# Fitting a helical minibinder to an NTF2 family protein

A binder at this site had to cover greasy side chains on the target's strands and helices while accommodating the threonines, charged loops and exposed backbone among them. Burying hydrocarbon is generally favorable, but burying a polar group without a partner carries a cost. The target was a nuclear transport factor 2 (NTF2) family protein from Nocardioides, and the binder had 86 residues. All structures and binding outcomes here were computed predictions, not measurements.

Target sequence: MAKSVAERHEIVERYLGLVASGTAAQIMELYAAEPTLEDPVGSAPRVGRAAVEEFYESIQDLETETTLREFHGSGDNAAAFAFDVVTKTGDLSVAVSAIEVMEFDDAGKITHMRAYWHADTDMTMS

Starting binder: MFEELLEEFLEFLDENNPGNPLYAAVIFLQRGIEMLKDLSVEELKERKKEEKEIAKEYAKSDKAKRLALRAIDVVFDTEIEKAKKQ

Modelled complex:
């Protein structure tokens, strides 16, 4: 019983809200039992809940804002979306602009996440 | 001490696993700024040149070198502009 496109949109919005202000444990509630994560695509994939949680643990204490710029659901189990992440530290900031693809199981849990961005062009430090 | 921070940053960028460069960049900027507080414009310019030479020498890839040089520019140029306004 797949989630509708509107339901997947809501899941992505909740995900980005948790990236900005939530904990790794809260984010992992959105993930399936055997997830994968590639962020950015081209780096070593993280396989399994422990490895995926470790990724989010590394960023959960950062002062971060997220913005969803564009969302498209596809088929029964996928979404692609464009988003910005801005992390602030004192007077400086690091911003990433990315496209992310997610696959979901029938319960709406994320099974695979791939984020497309490159530090040369899509990460701005200021 | 700054050199130690820079070496850790370069090591992460050259391996880029298991973390992503966003976190490493934030930490580098955060800690780098703190190490440069209260330096004069002249001290900052001299130190910037030294740190860029270290990055060029220690980076193991062109990717790590490019990002580290950009990060060094941001940290030092921010503090240089602050120092000029005093």
């Amino acid at each position: 019983m797949a989630k509708s496109v509107a339901e997947r949109h809501e899941i992505v919005e909740r995900y980005l809200g948790l990236v900005a202000s939530g904990t790794a444990a809260q984010i992992m509630e959105l993930y399936a039992a055997e997830p994968t994560l590639e962020d950015p695509v081209g780096s070593a994939p993280r396989v399994g809940r422990a490895a995926v949680e470790e990724f989010y643990e590394s960023i959960q204490d950062l002062e971060t804002e997220t913005t969803l710029r564009e969302f498209h659901g596809s088929g029964d189990n996928a979404a692609a979306f464009a988003f910005d992440v801005v992390t602030k530290t004192g007077d400086l900031s690091v911003a990433v602009s990315a496209i992310e693809v997610m696959e979901f199981d029938d319960a709406g849990k994320i099974t695979h996440m791939r984020a497309y961005w490159h530090a040369d062009t899509d990460m701005t430090m200021s | 001490m700054f050199e130690e921070l820079l070496e850790e940053f370069l090591e992460f960028l050259d391996e880029n696993n298991p973390g992503n460069p966003l976190y490493a960049a934030v930490i580098f900027l955060q800690r780098g700024i703190e190490m440069l507080k209260d330096l004069s414009v002249e001290e900052l310019k001299e130190r910037k040149k030294e740190e860029k030479e270290i990055a060029k020498e220690y980076a193991k890839s062109d990717k790590a070198k490019r990002l580290a040089l950009r990060a060094i520019d941001v940290v030092f140029d921010t503090e240089i502009e602050k120092a000029k306004k005093q």

The starting design, which served as the first lead, met the target mainly through helices 2 and 4.

## The two helices against the target's strands

The first mutant put glycine in place of Val26, glutamine in place of Leu67 and glutamate in place of Arg70, and its predicted binding was far weaker. No reliable pose emerged. Val26 had rested on the target's Thr87, Thr89 and Val94, Leu67 on Met123 and Met125, and Arg70 had hydrogen-bonded to the backbone of Ala119 and Met123. Lost packing and the reversed charge could both have contributed.

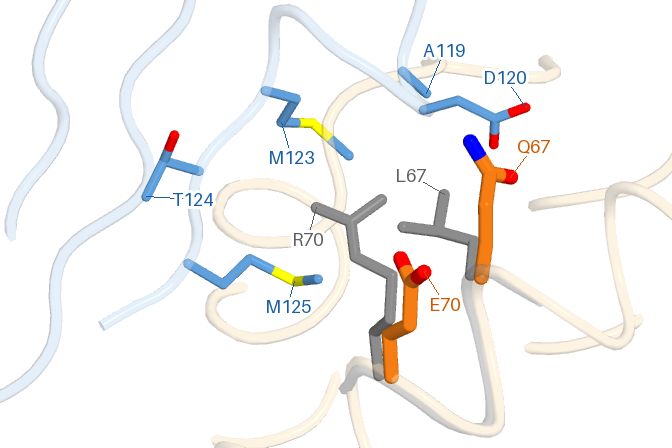
Glutamate at 70 and glutamine at 67, laid onto the earlier pose near target Ala119, Asp120, Met123 and Met125, with old side chains gray, new ones orange and target residues blue. Throughout, dashed lines are the polar contacts of just the one model drawn; the text goes by what most predictions agree on, which may be fewer bonds.

With glutamate in place of Pro21, isoleucine in place of Leu29 and glycine in place of Arg70, the modelled interaction was greatly weakened. The complex could not be placed with confidence. Pro21 had touched the target's Trp117, and Leu29 its Leu92 and Met125. Glycine could not supply the arginine's hydrogen bonds, although no replacement could be blamed individually.

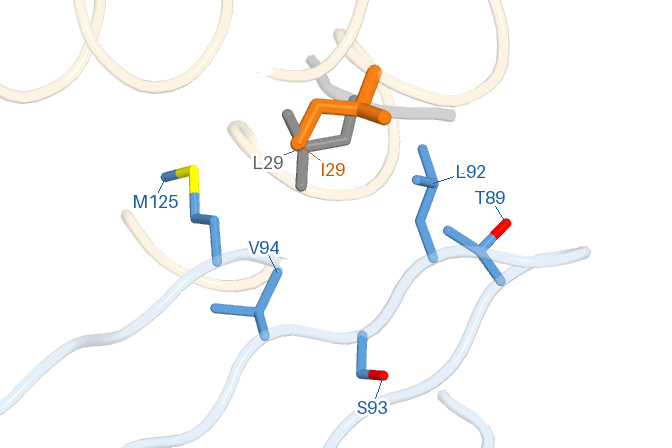
Isoleucine at 29, with target Leu92, Val94 and Met125.

The mutant with lysine in place of Leu29, tyrosine in place of Ile33 and proline in place of Ala71 was predicted to bind far less tightly than the current lead. Its pose was unresolved too. The original residues had covered the target's Leu92 and Met125. Lysine brought charge to that greasy patch, and proline may have distorted helix 4.

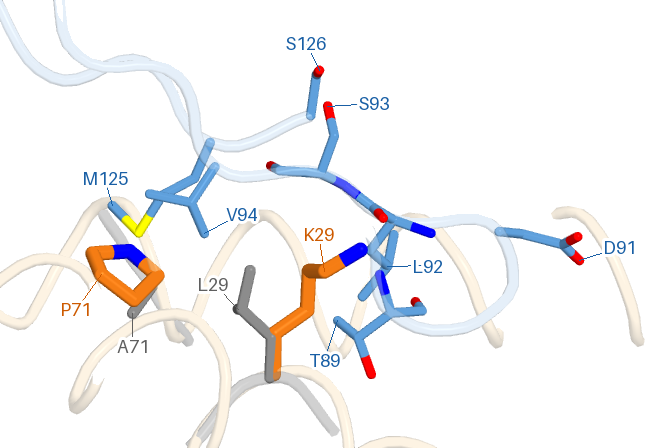
Lysine at 29 and proline at 71, laid onto the earlier pose near target Leu92 and Met125.

Histidine in place of Asn16, tyrosine in place of Gln30 and tyrosine in place of Lys82 together weakened the predicted interaction sharply. Tyr30 still lay against the target's Thr89 but lacked glutamine's hydrogen bond, and Tyr82 gave up the salt bridge to the target's Asp91. Position 16 had only grazed the target, so the lost polar pairings were the more obvious suspects.

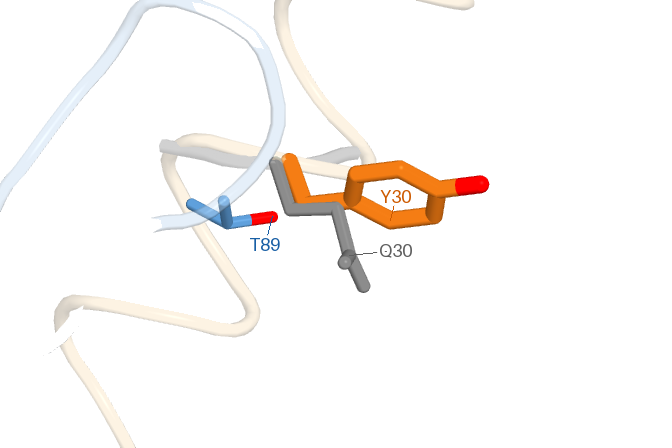
Tyrosine at 30, with target Thr89.

With lysine alone in place of Leu29, the computed interaction was greatly weakened. No dependable pose remained. This isolated one replacement from the third mutant, and suggested that the surface formed by the target's Leu92 and Met125 could not accommodate a charge where leucine had been.

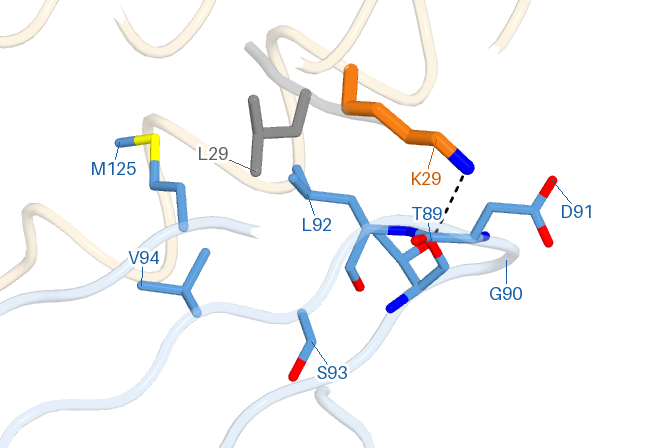
Lysine at 29, with target Leu92, Val94 and Met125.

## The aromatic patch and Met125

A mutant with histidine in place of Asn20, tryptophan in place of Tyr23 and histidine in place of Arg70 was expected to bind much less tightly than the current lead. His20 kept the target's Phe55 and reached Trp117, but Trp23 held only Ser58, losing Leu62. His70 bonded to the backbone of Met125 instead of Ala119 and Met123, and the binder's Pro18 lost its backbone bond to Arg46. The new contacts apparently did not compensate.

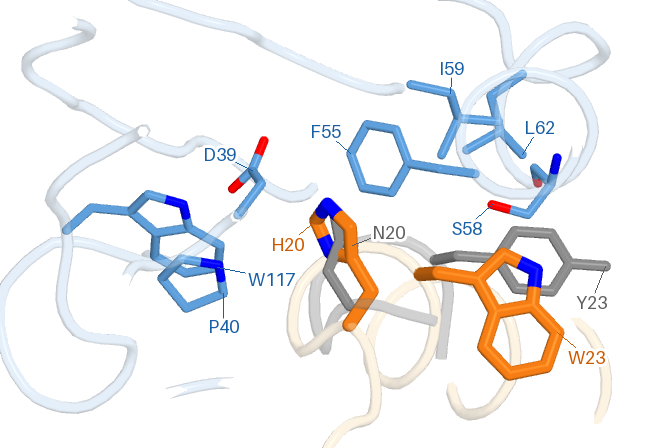
Tryptophan at 23 and histidine at 20, with target Phe55, Ser58, Leu62 and Trp117.

Glutamate in place of Ala71 severely weakened the predicted interaction. It still touched the target's Met125, but the binder's Leu67 lost that methionine, Val74 exchanged Ser126 for Leu92, and Gln30 lost its bond to Thr89. A longer, charged side chain probably fitted poorly where a methyl group had sufficed.

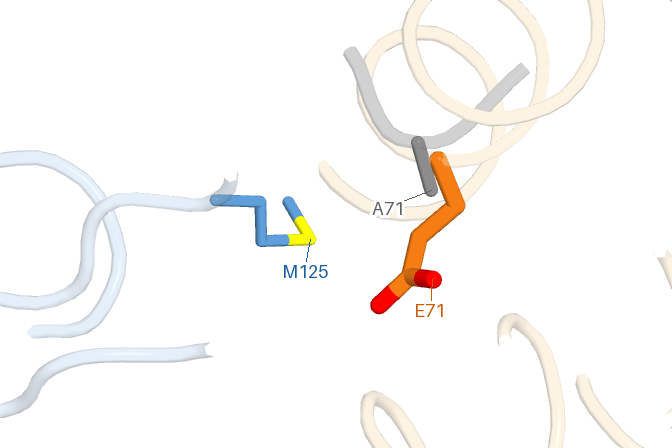
Glutamate at 71, with target Met125.

With isoleucine in place of Pro21, the modelled interaction was strengthened. Isoleucine kept the contact with the target's Trp117 and added Pro40, while the binder's Val26 gained Leu62. The larger hydrocarbon plausibly covered more nonpolar surface. This mutant became the current lead.

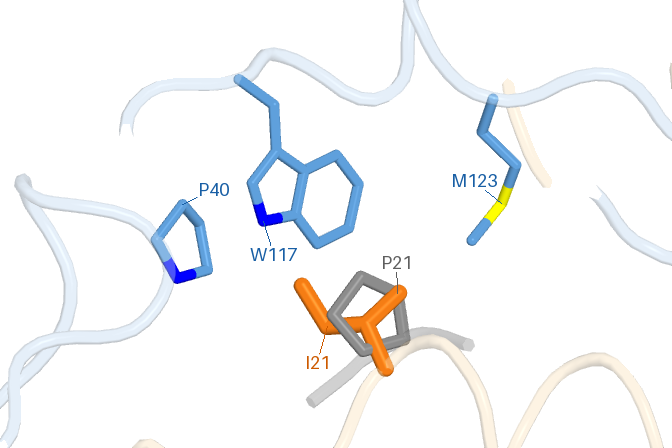
Isoleucine at 21, with target Pro40, Trp117 and Met123.

The mutant with asparagine in place of Val74 was predicted to bind far less tightly than the current lead. Valine had packed against the target's Met125 and Ser126. Asparagine kept Met125 and even hydrogen-bonded to its backbone, but the binder's Leu67 lost both methionines and Ala25 lost Val94. One new hydrogen bond seemed a poor exchange for that packing.

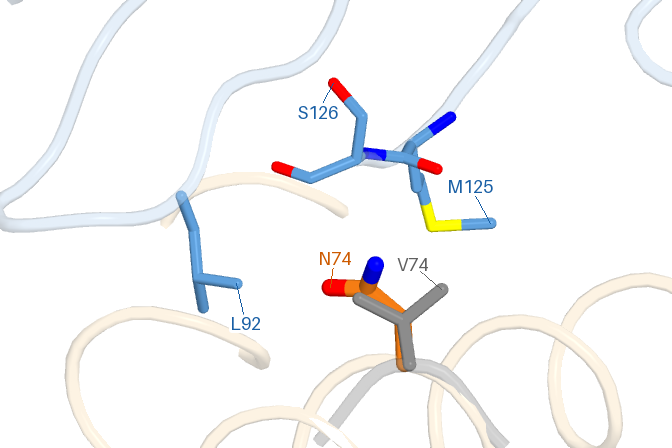
Asparagine at 74, with target Leu92, Met125 and Ser126.

Phenylalanine in place of Leu29, alanine in place of Arg66 and threonine in place of Val74 greatly weakened the computed interaction. Phe29 added the target's Thr89 and Val94 to leucine's contacts, and Thr74 kept valine's partners. However, Ala66 forfeited the salt bridge to Asp120, and the binder's Ala25 and Leu67 left Met123. Crowding by the ring, lost charge pairing or added polarity could each have mattered.

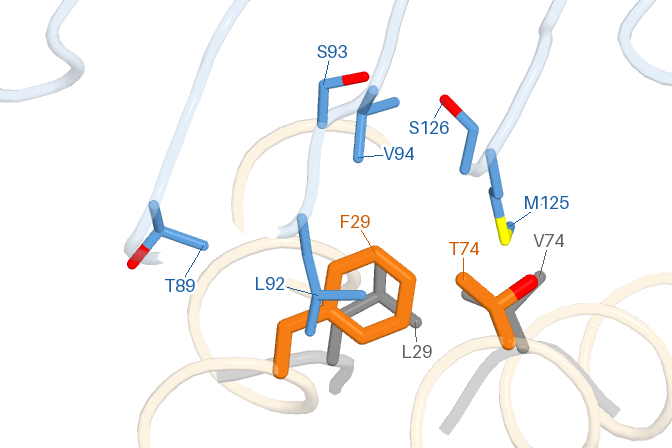
Phenylalanine at 29 and threonine at 74, with target Thr89, Leu92, Val94, Met125 and Ser126.

## Around Thr89 and the loop before helix 2

With leucine in place of Val26, asparagine in place of Gln30 and valine in place of Ala71, the predicted interaction was much weaker. No credible pose was found. Val26 had nestled among the target's Leu62, Thr87, Thr89 and Val94, and Ala71 against Met125, so enlarging both may have held the helices away.

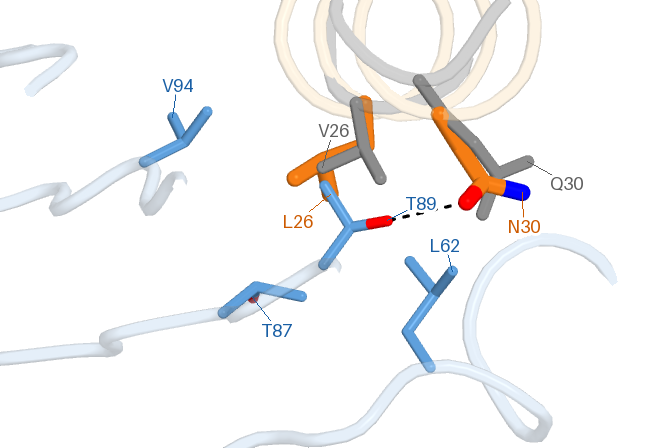
Leucine at 26 and asparagine at 30, with target Leu62, Thr87, Thr89 and Val94.

The mutant with glycine in place of Gln30 was expected to bind about as tightly as the current lead. Glycine only brushed the target's Thr89, giving up glutamine's hydrogen bond and packing. That side chain therefore seemed dispensable, which made its lost bond a less convincing explanation for earlier results. The lead stayed unchanged.

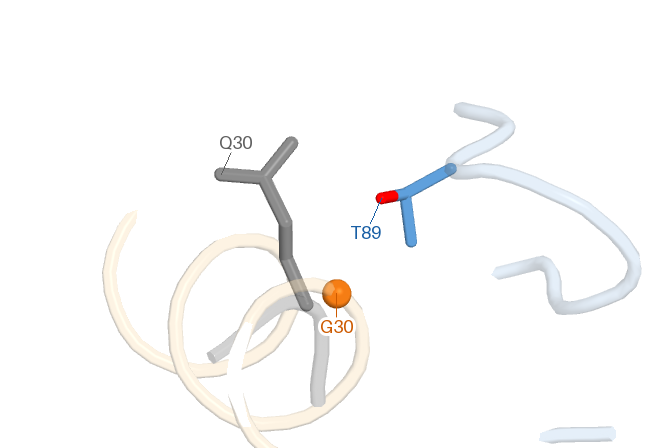
Glycine at 30, with target Thr89.

Glutamine in place of Asn16, aspartate in place of Gly19 and threonine in place of Ile21 sharply weakened the modelled interaction. Asp19 formed a salt bridge with the target's Arg46 and touched Phe55, but the pose shifted. Thr21 traded Pro40 and Trp117 for Met123, and the binder's Asn20 lost Phe55. Gln16 made no lasting contact. The new charge pair apparently could not offset the rearrangement.

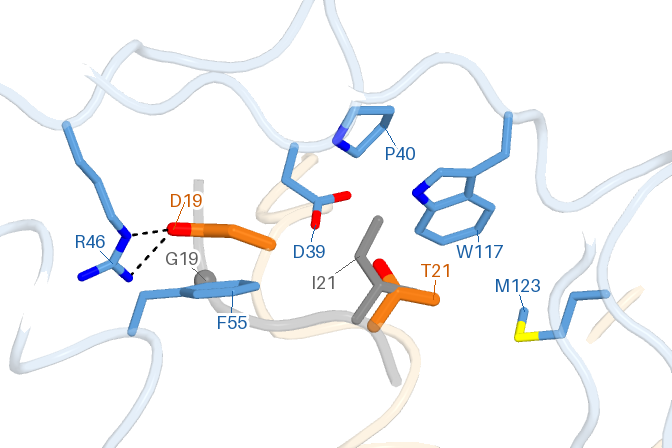
Threonine at 21 and aspartate at 19, with target Pro40, Arg46, Phe55, Trp117 and Met123.

With glutamate in place of Asn20, glycine in place of Gln30 and glutamine in place of Val74, the computed interaction was greatly weakened. Glu20 paired with the target's Arg46 but abandoned Phe55 and Ile59, while Gln74 put a polar side chain against Leu92, Met125 and Ser126. Since Gly30 alone had been neutral, these two were the likelier causes.

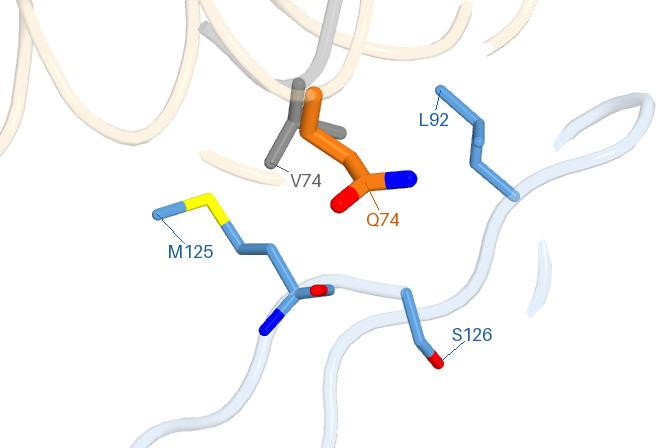
Glutamine at 74, with target Leu92, Met125 and Ser126.

## Thr87 and the Asp91 turn

The mutant with histidine in place of Leu22, glutamine in place of Ile33 and alanine in place of Lys49 was predicted to bind more tightly than the current lead. Leu22 had packed on the target's Val94. Histidine touched Val85, Val94 and Val96 and hydrogen-bonded to Thr87 and the Val94 backbone. Gln33 retained isoleucine's contact with Leu92 and added a bond to Asp91, while position 49 stayed outside the interface. Adding hydrogen bonds while keeping packing may have explained the gain, though no replacement was tested alone. All three were carried forward.

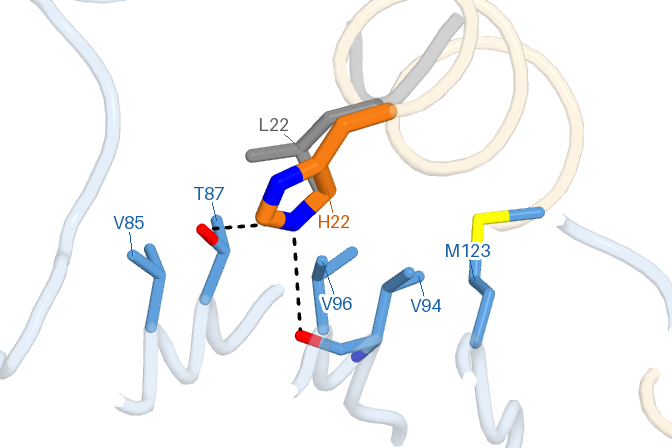
Histidine at 22, with target Val85, Thr87, Val94 and Val96.

Aspartate in place of Asn16, glycine in place of Gln30 and histidine in place of Thr78 strengthened the predicted interaction. His78 kept threonine's contact with the target's Leu92 and both packed against and hydrogen-bonded to Asp91. The backbones of Gly30 and Val26 bonded to Thr89, and Gln33 reached that residue's backbone and Gly90, suggesting a closer approach. Asp16 made no steady contact. Ile21 lost Trp117, and His22 lost Val85 and its Val94 backbone bond. The contributions could not be separated, and all three replacements were kept.

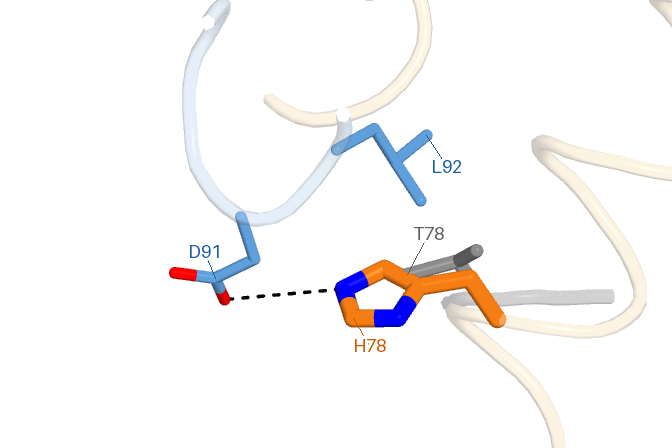
Histidine at 78, with target Asp91 and Leu92.

## What the target asked of a binder

That last mutant was the best overall, with a confidently modelled interface and far stronger predicted binding than the start. It carried Asp16, Ile21, His22, Gly30, Gln33, Ala49 and His78.

Final binder: MFEELLEEFLEFLDEDNPGNIHYAAVIFLGRGQEMLKDLSVEELKERKAEEKEIAKEYAKSDKAKRLALRAIDVVFDHEIEKAKKQ

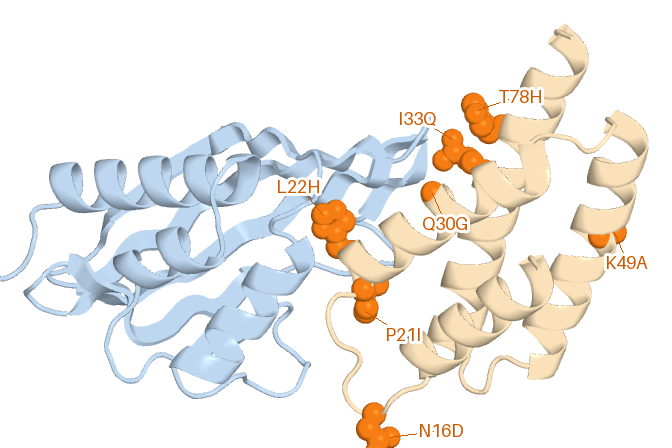
The final complex, with the target pale blue, the binder pale orange and side chains that differ from the start as orange spheres.

The predictions favored a nonpolar center over the target's Leu92, Val94, Met123 and Met125. The clearest evidence supported leucine at binder position 29, alanine at 71 and valine at 74, with isoleucine at 21 to one side. Val26, Leu67, Asn20 and Tyr23 also remained, although they were only ever replaced in combination.

Around that center, the predictions favored polar residues that also packed: His22 at the target's Thr87, and Gln33 and His78 at Asp91. Position 30 needed no side chain. Every lead retained Arg70 against the target's backbone and the salt bridges from Arg66 to Asp120 and from Lys82 to Asp91. The predictions argued against charge at 29 or 71, a polar side chain at 74, and new salt bridges to the target's Arg46 that came at the expense of existing packing.